# Reading a minibinder's interface, swap by swap

A tryptophan sits in a loop of the binding site on this target, a SnoaL-like domain-containing protein from Actinomycetes. Its partner here is a helical minibinder of 72 residues. All structures and changes in binding below come from computation, and none has been measured.

Target sequence: MNALPELSDRLAIADVVAGLAHAQDDRDWVALRRLFAEQVTLDLSTHYHGRPPATVTAADLVELARTTLAGFDCTHHAATDLLVRVTGDEATCRAHMVAYHHVPADPGVVDHCTMRGRWDLKLRKLDGKWLIEQWAVVRTAPWEGSPDVYALAAART

Starting binder: GVEEITAAAIKFFRENDGEPFISVLLALLSLAKENRDDEELSKEYFAAVANVIAYEIHMSEETEAKRKGLIR

Co-folded model of the target and the binder:
Amino acid sequence: MNALPELSDRLAIADVVAGLAHAQDDRDWVALRRLFAEQVTLDLSTHYHGRPPATVTAADLVELARTTLAGFDCTHHAATDLLVRVTGDEATCRAHMVAYHHVPADPGVVDHCTMRGRWDLKLRKLDGKWLIEQWAVVRTAPWEGSPDVYALAAART
Amino acid sequence: GVEEITAAAIKFFRENDGEPFISVLLALLSLAKENRDDEELSKEYFAAVANVIAYEIHMSEETEAKRKGLIR
Repeated sequence: MNALPELSDRLAIADVVAGLAHAQDDRDWVALRRLFAEQVTLDLSTHYHGRPPATVTAADLVELARTTLAGFDCTHHAATDLLVRVTGDEATCRAHMVAYHHVPADPGVVDHCTMRGRWDLKLRKLDGKWLIEQWAVVRTAPWEGSPDVYALAAART
Repeated sequence: GVEEITAAAIKFFRENDGEPFISVLLALLSLAKENRDDEELSKEYFAAVANVIAYEIHMSEETEAKRKGLIR
């Protein structure tokens, strides 16, 4: 097996993962959309009582991201420690994830919320591009701050 | 109002076991977009998305704390 094509694939996948973090923080919805296949299985089960994942269109996924993130005055998604495995035109990537959310709040009200955990991704190479087909956001630690900031952010939009 | 929409979404979610949580959020987004000519109602549907998210995160933390014996 030739190492040069696999190295190129691994670097491209790392760029996709970095792009997923940057696009969300930059509110770059066009860049975000381009990272996904047409249909994406989104799994937030560790956030919501183990409810099953859903397959959605990339357009709907982006709309959900826009709606939930737009009201925060900043977010910071730090993806690190990537474990990439490539098999032909399919790949998996696991990354540690710290996702920080901040919203202006009145004195005495908690103004931030941080998720610590990981991203589990499944990707497919289509027409020379690695696209995300599955995205699981897996929380592995207690929430820091207050999830009420999601409601505070929405009130600002 | 937002409280009524939020409560209805949570009720629907609880009464339809197996329904993906994300599908409930997308339904609220669809309703917001269908009612974009009524700015106040559309805003209420958008706010309900965030409220449902916050509610489910709080309920998830409460369930974990009860399982570990940290609260009653």

Each mutant is built on the running best, initially the starting binder, and compared with it. Swapped positions always belong to the binder.

## T to Q at position 63

Problem: Binder T63, in helix 3, only grazes target H49. Does a longer polar side chain help?

Solution: Predicted affinity stays about level, so the swap is set aside. Glutamine rests against H49, but the added contact apparently counts for little.

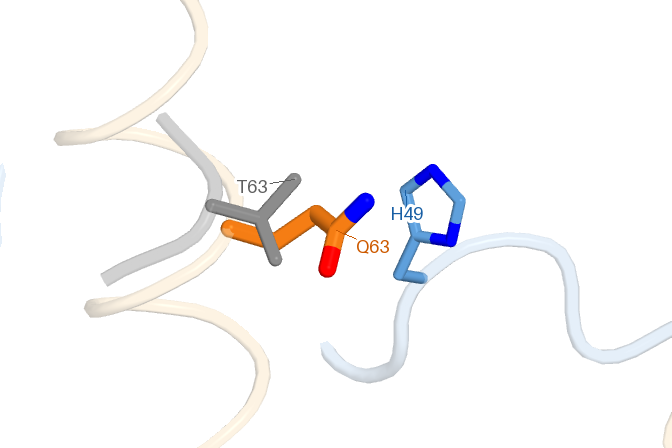
T to Q at position 63, with the old side chain in gray, the new one in orange and target H49 in blue. Throughout, dashed lines are the polar contacts of just the one model drawn; the text goes by what most predictions agree on, which may be fewer bonds.

## D to W at position 17

Problem: Binder D17 lies in a loop and brushes target R51. What does a large aromatic ring do here?

Solution: The predicted effect is neutral, and aspartate stays. Despite its size, tryptophan only skims target R51 and P52.

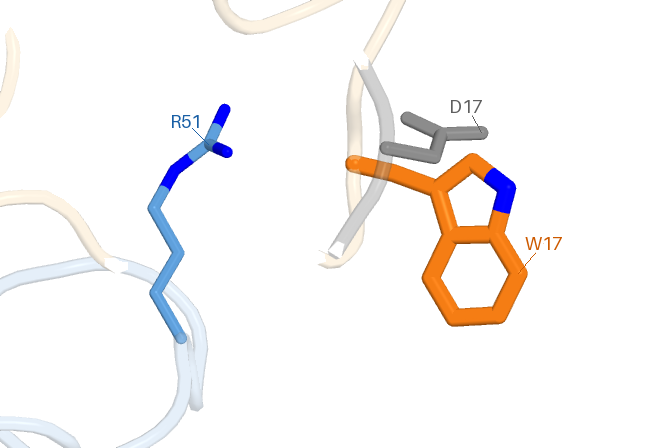
D to W at position 17, beside target R51.

## T to I at position 63

Problem: Isoleucine is branched like threonine but has no hydroxyl. Does it improve on binder T63's faint contact with target H49?

Solution: Predicted binding hardly moves, and the running best stands. Isoleucine leans on H49 and binder D17 gains a salt bridge to target R51, with no evident benefit.

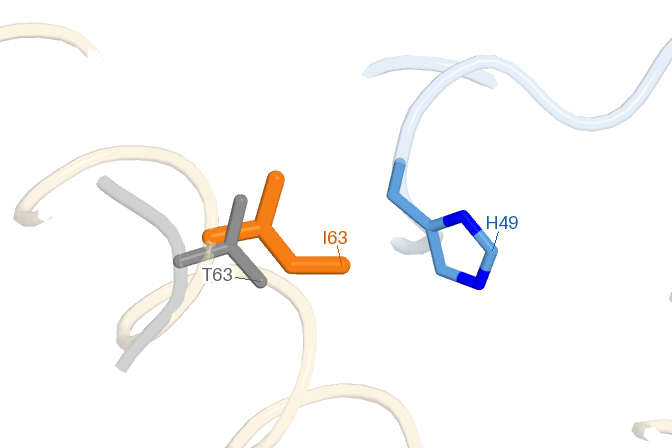
T to I at position 63, beside target H49.

## D to P at position 17

Problem: What if binder D17, at the edge of target R51, gives way to a rigid proline?

Solution: Predicted affinity rises, and this mutant becomes the running best. Binder P17 and N16 both gain backbone hydrogen bonds with R51, while binder I22 shifts from target A54 to L64. Proline restricts the backbone, which may hold the loop in a shape that suits the arginine.

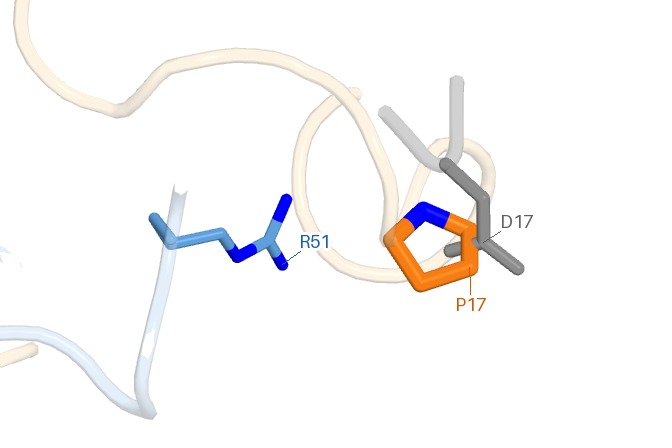
D to P at position 17, beside target R51.

## I to L at position 53

Problem: Binder I53, in helix 3, lies against target T68 and Y150. Can its isomer leucine do the same job?

Solution: The swap is predicted to weaken binding and is dropped. The mutant cannot be placed reliably on the target, so contacts offer no explanation.

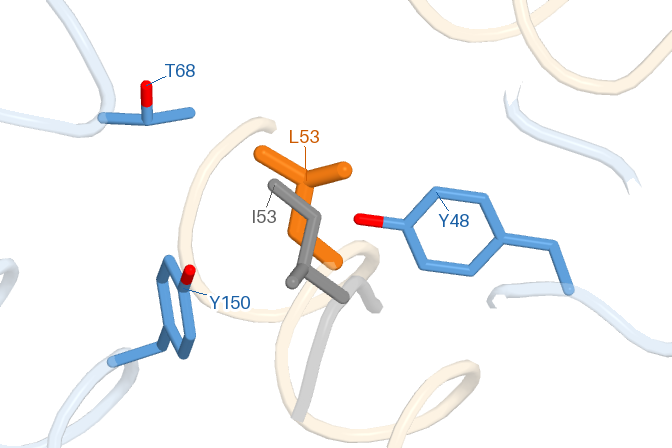
I to L at position 53, with target Y48, T68 and Y150.

## E to L at position 56

Problem: Binder E56, in helix 3, touches target Y48 and hydrogen bonds to target H49. What follows if it turns hydrophobic?

Solution: Little changes in predicted affinity, and glutamate remains. Leucine keeps the Y48 contact without the hydrogen bond, and binder F21 trades target R51 for L44. That bond seems dispensable in this setting.

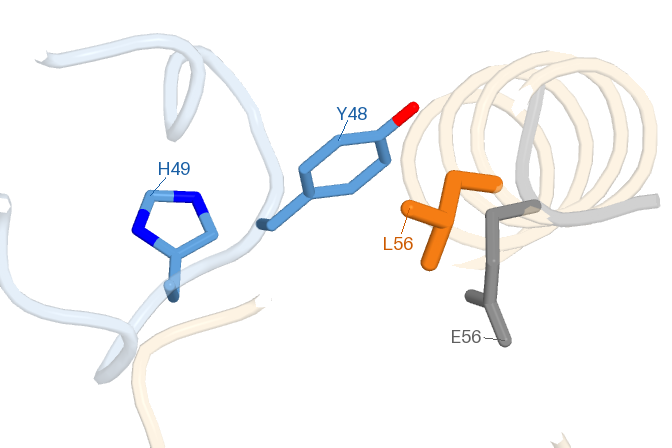
E to L at position 56, with target Y48 and H49.

## F to I at position 46

Problem: Binder F46, in helix 3, rests on target T67. How does a smaller, branched side chain fare?

Solution: The predicted effect is positive, and I46 joins the running best. It still meets T67, while binder V49 loses its contact with that residue. Isoleucine may fit more comfortably, but the contacts alone do not explain the gain.

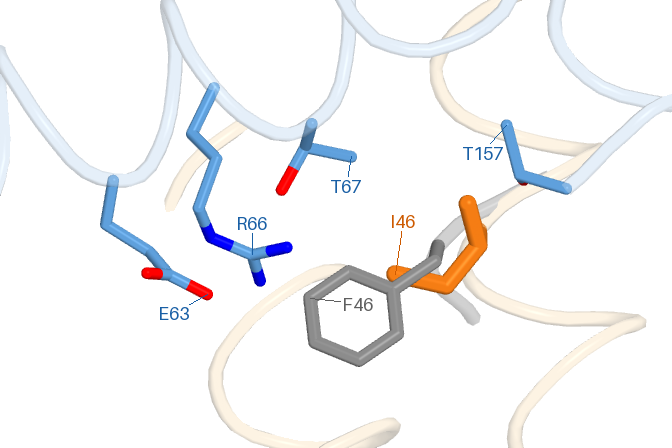
F to I at position 46, with target E63, R66, T67 and T157.

## T to L at position 63

Problem: In the running best, binder T63 now hydrogen bonds to target H49. Is leucine a useful exchange?

Solution: Predicted affinity holds steady, so threonine stays. Leucine replaces the bond with nonpolar contact on H49, and the position appears to tolerate either chemistry.

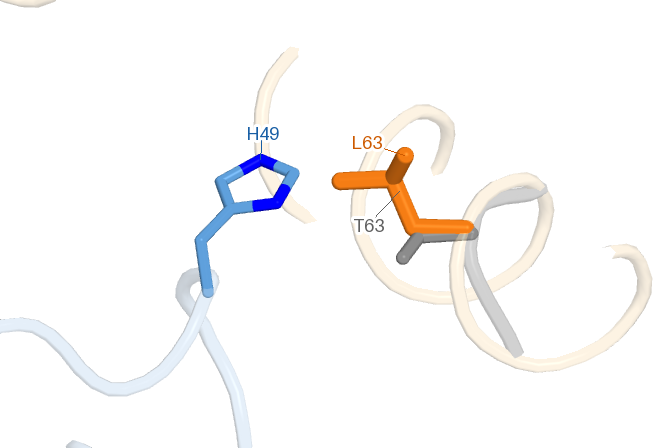
T to L at position 63, beside target H49.

## V to F at position 49

Problem: Binder V49, in helix 3, makes light contact with L64 and T68 on a target helix. What happens with the bulk of phenylalanine?

Solution: This swap is predicted to strengthen binding and is carried forward. The ring lies across target L64, T67 and T68, probably filling space that valine leaves open. Its neighbours adjust: binder L26 takes over from I22 and L25 on target L64, binder I22 returns to target A54, and binder F21 leaves target R51.

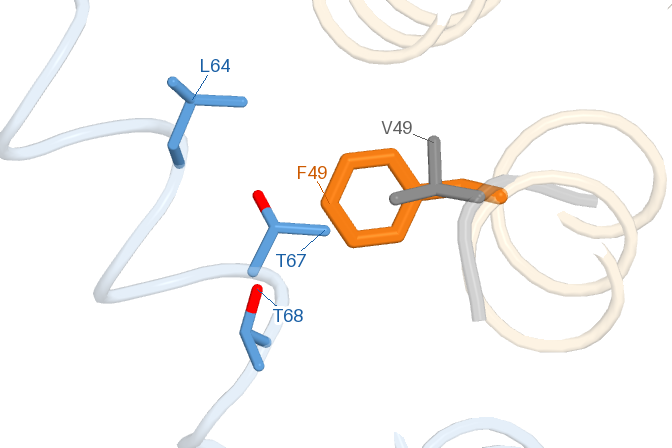
V to F at position 49, with target L64, T67 and T68.

## L to Y at position 26, F to Y at position 49, N to L at position 51

Problem: Binder L26, in helix 2, meets target D60 and L64. Binder F49 covers target L64, T67 and T68, and binder N51 grazes target A151. How do two tyrosines and a leucine compare?

Solution: Predicted affinity falls sharply, and none is kept. Both tyrosines retain the old contacts and add hydrogen bonds, Y26 to target D60 and Y49 to target T68 and the L64 backbone. Binder L51 settles on A151. Burying hydroxyls can cost more than their bonds repay, but these contacts single out no culprit.

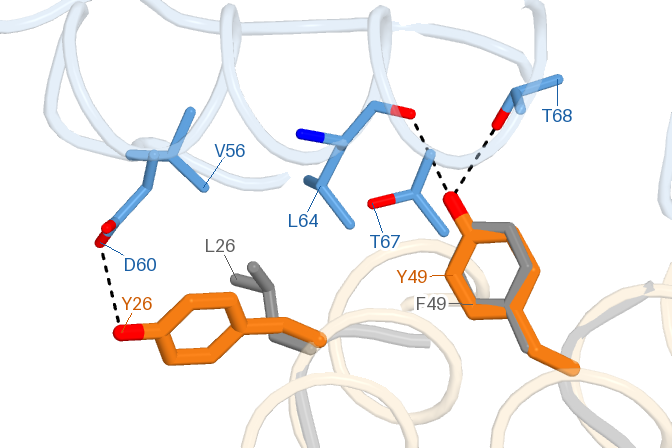
F to Y at position 49 and L to Y at position 26, with target V56, D60, L64, T67 and T68.

## L to V at position 25, F to Y at position 49, E to W at position 64

Problem: Binder L25 brushes target L64, binder F49 spans target L64, T67 and T68, and binder E64 forms a salt bridge with target R139. What comes of swapping all three?

Solution: The predicted effect is strongly negative, leaving the running best unchanged. Binder V25 still scarcely reaches target L64, while binder Y49 hydrogen bonds to that residue's backbone and to target T68. Binder W64 spreads over target R139, T140, A141 and P142. Losing its charge pair may hurt, though binder E61 forms another with R139 and the swaps cannot be separated here.

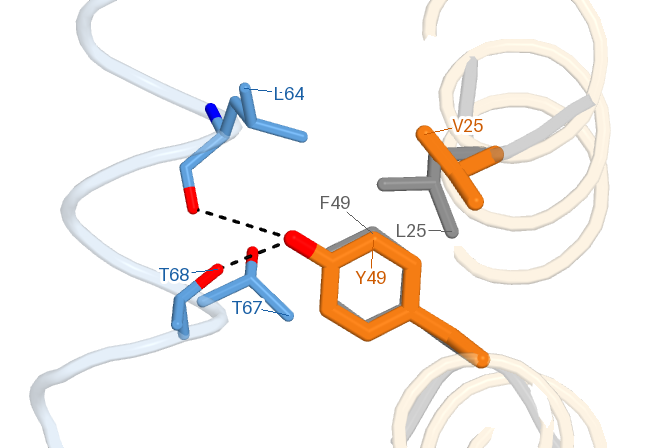
F to Y at position 49 and L to V at position 25, with target L64, T67 and T68.

## F to S at position 49

Problem: Binder F49 faces target L64, T67 and T68. Does a small, polar serine suit those threonines?

Solution: Predicted affinity falls, so phenylalanine stays. Serine makes no lasting target contact. Binder I22 and L25 replace L26 on target L64, and binder L29 loses target E63. The position likely needs enough bulk to reach the target helix.

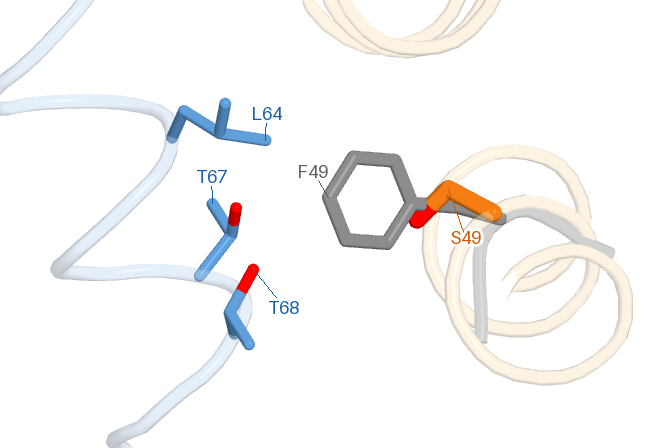
F to S at position 49, with target L64, T67 and T68.

## F to L at position 13, F to A at position 21, I to M at position 57

Problem: Binder F13, in helix 1, lies on target R51 and shares a backbone hydrogen bond with it. Binder F21, in helix 2, meets target Y48, and binder I57, in helix 3, sits among target Y48, W143, P147 and Y150. What results from removing both rings and introducing methionine?

Solution: Together the swaps are predicted to strengthen binding, and all enter the running best. L13 preserves the R51 contacts, and A21 touches Y48 and R51. M57 keeps W143, P147 and Y150, adding backbone hydrogen bonds with target H47 and W143.

Binder L25 also reaches target Y48, while binder E56 presses on target H49 and forms a salt bridge with R51. Smaller side chains and a flexible methionine may let the target's loops settle closer, though no single swap can take the credit.

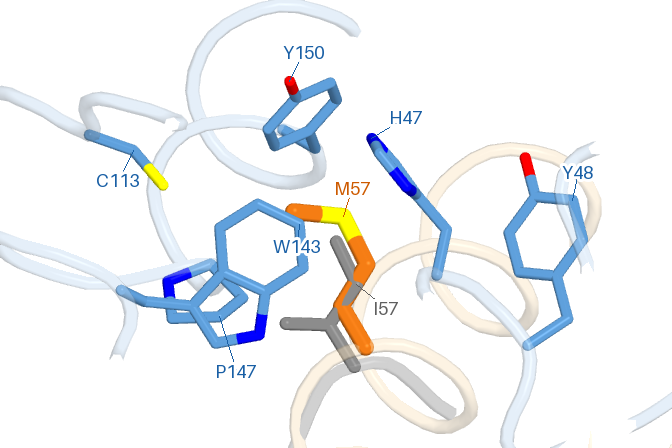
I to M at position 57, with target H47, Y48, C113, W143, P147 and Y150.

## E to I at position 19

Problem: Binder E19, in a loop, has a backbone hydrogen bond with target R51. Does a hydrophobic replacement matter?

Solution: The predicted effect is negligible, and E19 is retained. Isoleucine loses the bond and merely brushes target R51 and P52. Perhaps the binder's other contacts with R51 suffice.

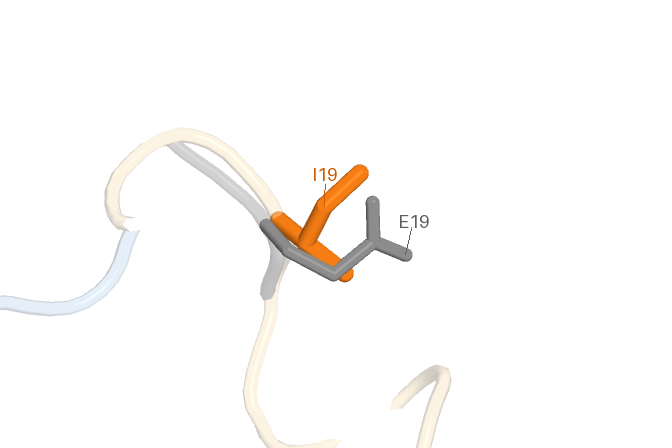
E to I at position 19, with no target residue near enough to be drawn.

## I to V at position 22

Problem: Binder I22, in helix 2, touches target L42, L44 and A54. What does trimming a carbon do?

Solution: Predicted binding is much the same, and isoleucine stays. Valine keeps L42 and A54, suggesting that the reach to L44 adds little.

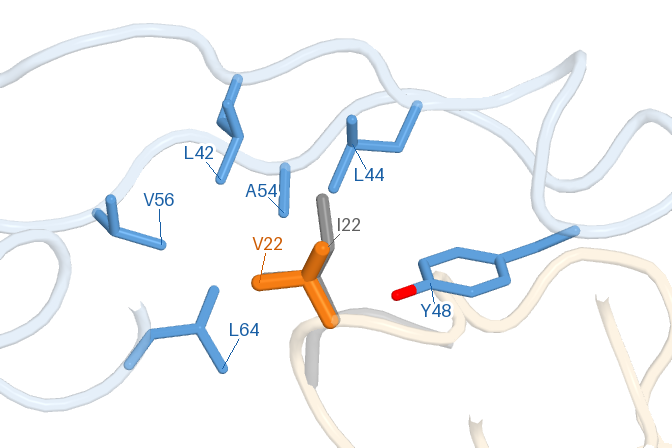
I to V at position 22, with target residues including L42, L44 and A54.

## A to W at position 50

Problem: Binder A50, in helix 3, just reaches target Y150, A151 and A154. How does tryptophan fare in its place?

Solution: The predicted effect is negative, so alanine remains. Tryptophan touches target T68, G71, Y150, A153, A154 and T157, hydrogen bonding to the last. However, binder L26 loses target L64, binder I46 loses target T67, and binder E56 loses its bond to target H49. The large ring may wedge the rest of the interface out of position.

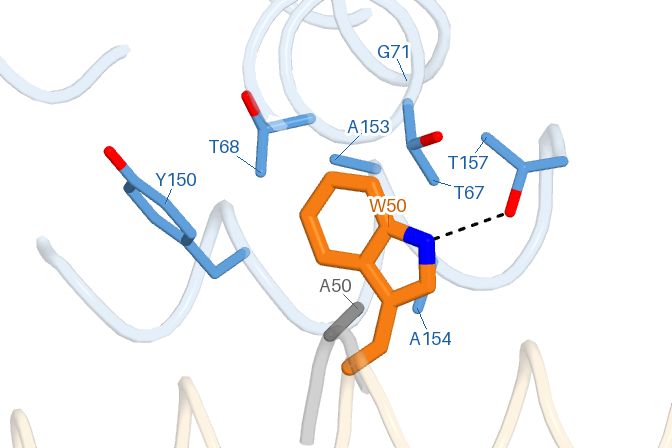
A to W at position 50, with target residues including T68, Y150, A154 and T157.

## I to F at position 53

Problem: Binder I53 now rests on target Y150 alone. Does an aromatic ring make a better partner for that tyrosine?

Solution: The mutant's predicted affinity falls, and it is set aside. Phenylalanine reaches target T68 as well as Y150, and binder I22 gains target Y48. Yet binder A21 loses target R51 and binder E56 sits less snugly on target H49, so the extra bulk may displace nearby contacts.

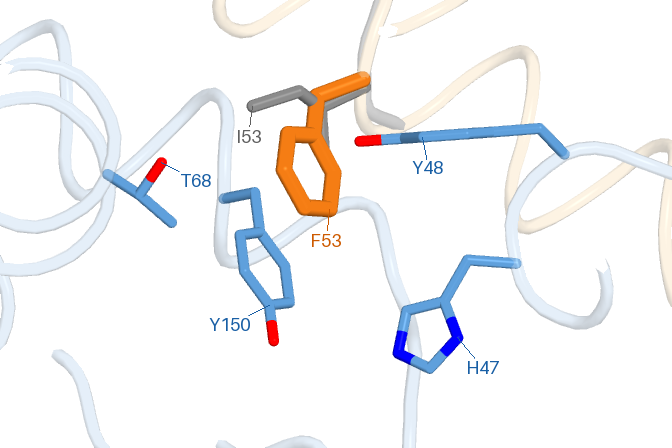
I to F at position 53, with target H47, Y48, T68 and Y150.

## I to L at position 53

Problem: Binder I53, against target Y150, has different neighbours than in the earlier leucine mutant. How does leucine do among them?

Solution: It is again predicted to weaken binding, and I53 stays. Leucine holds Y150, but binder A21, F49 and E56 lose their close fit with target R51, T68 and H49, respectively. Isoleucine's branch near the backbone probably supplies a shape that neither leucine nor phenylalanine matches.

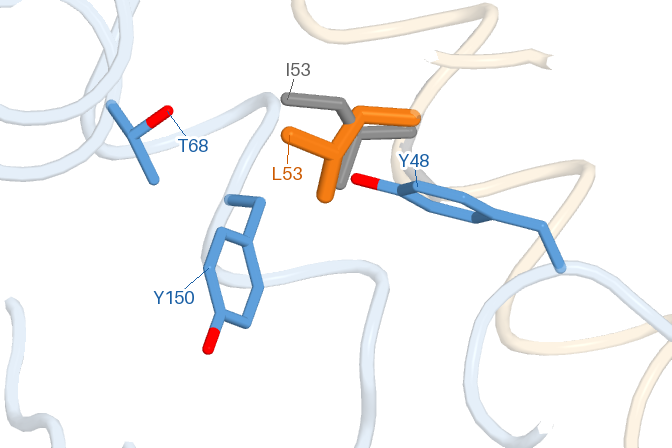
I to L at position 53, with target Y48, T68 and Y150.

## F to Y at position 49

Problem: Binder F49 covers target L64, T67 and T68. What does adding a hydroxyl do with no other swap?

Solution: Predicted affinity is essentially unchanged, and F49 is kept. Tyrosine preserves those contacts and hydrogen bonds to target T68 and the L64 backbone, perhaps just repaying the cost of shedding water. This suggests that the large losses in the earlier tyrosine-containing mutants involve their other swaps, although the background differs.

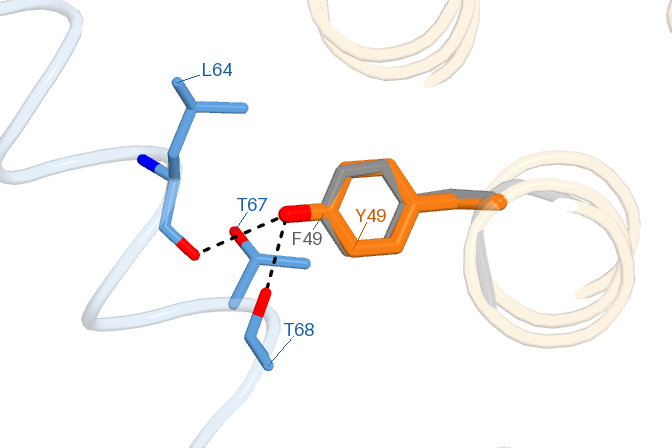
F to Y at position 49, with target L64, T67 and T68.

## What this target wants from a binder

The best design overall carries L13, P17, A21, I46, F49 and M57. Its predicted binding is far stronger than the starting binder's, and its interface is modelled with confidence.

Final binder: GVEEITAAAIKFLRENPGEPAISVLLALLSLAKENRDDEELSKEYIAAFANVIAYEMHMSEETEAKRKGLIR

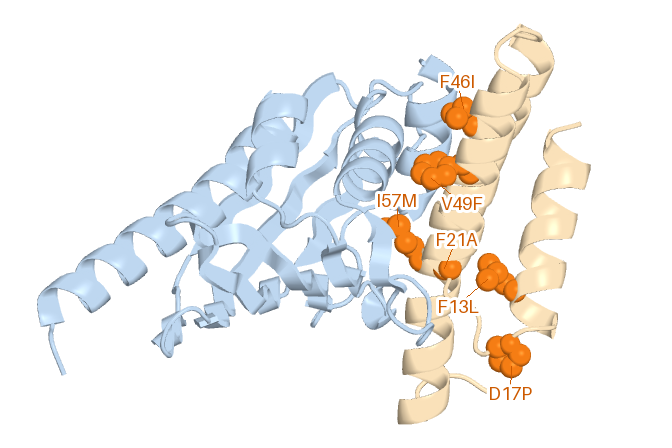
The final complex, with the target in pale blue, the binder in pale orange and side chains that differ from the start as orange spheres.

The predictions favor a closely fitted hydrophobic face on helix 3. Isoleucine at position 46 meets target T67, an aromatic ring at 49 covers target L64, T67 and T68, and isoleucine at 53 rests on target Y150. Methionine at 57 sits against target W143 and P147, and is favored in combination with leucine at 13 and alanine at 21. Aliphatic side chains at 22, 25, 26 and 29 extend this face along helix 2.

Around that core, the predictions favor proline at 17, in a loop that makes backbone hydrogen bonds with target R51. The best design also pairs binder E56 with target R51, binder H58 with target D148, and binder E64 with target R139. Positions 19, 22, 56 and 63 tolerate the swaps tried, without predicted gain.

The predictions argue against serine at 49, tryptophan at 50, leucine or phenylalanine at 53, and both combinations that join tyrosine at 49 with other swaps. On this target, extra contact seems worthwhile only when the rest of the interface can accommodate it.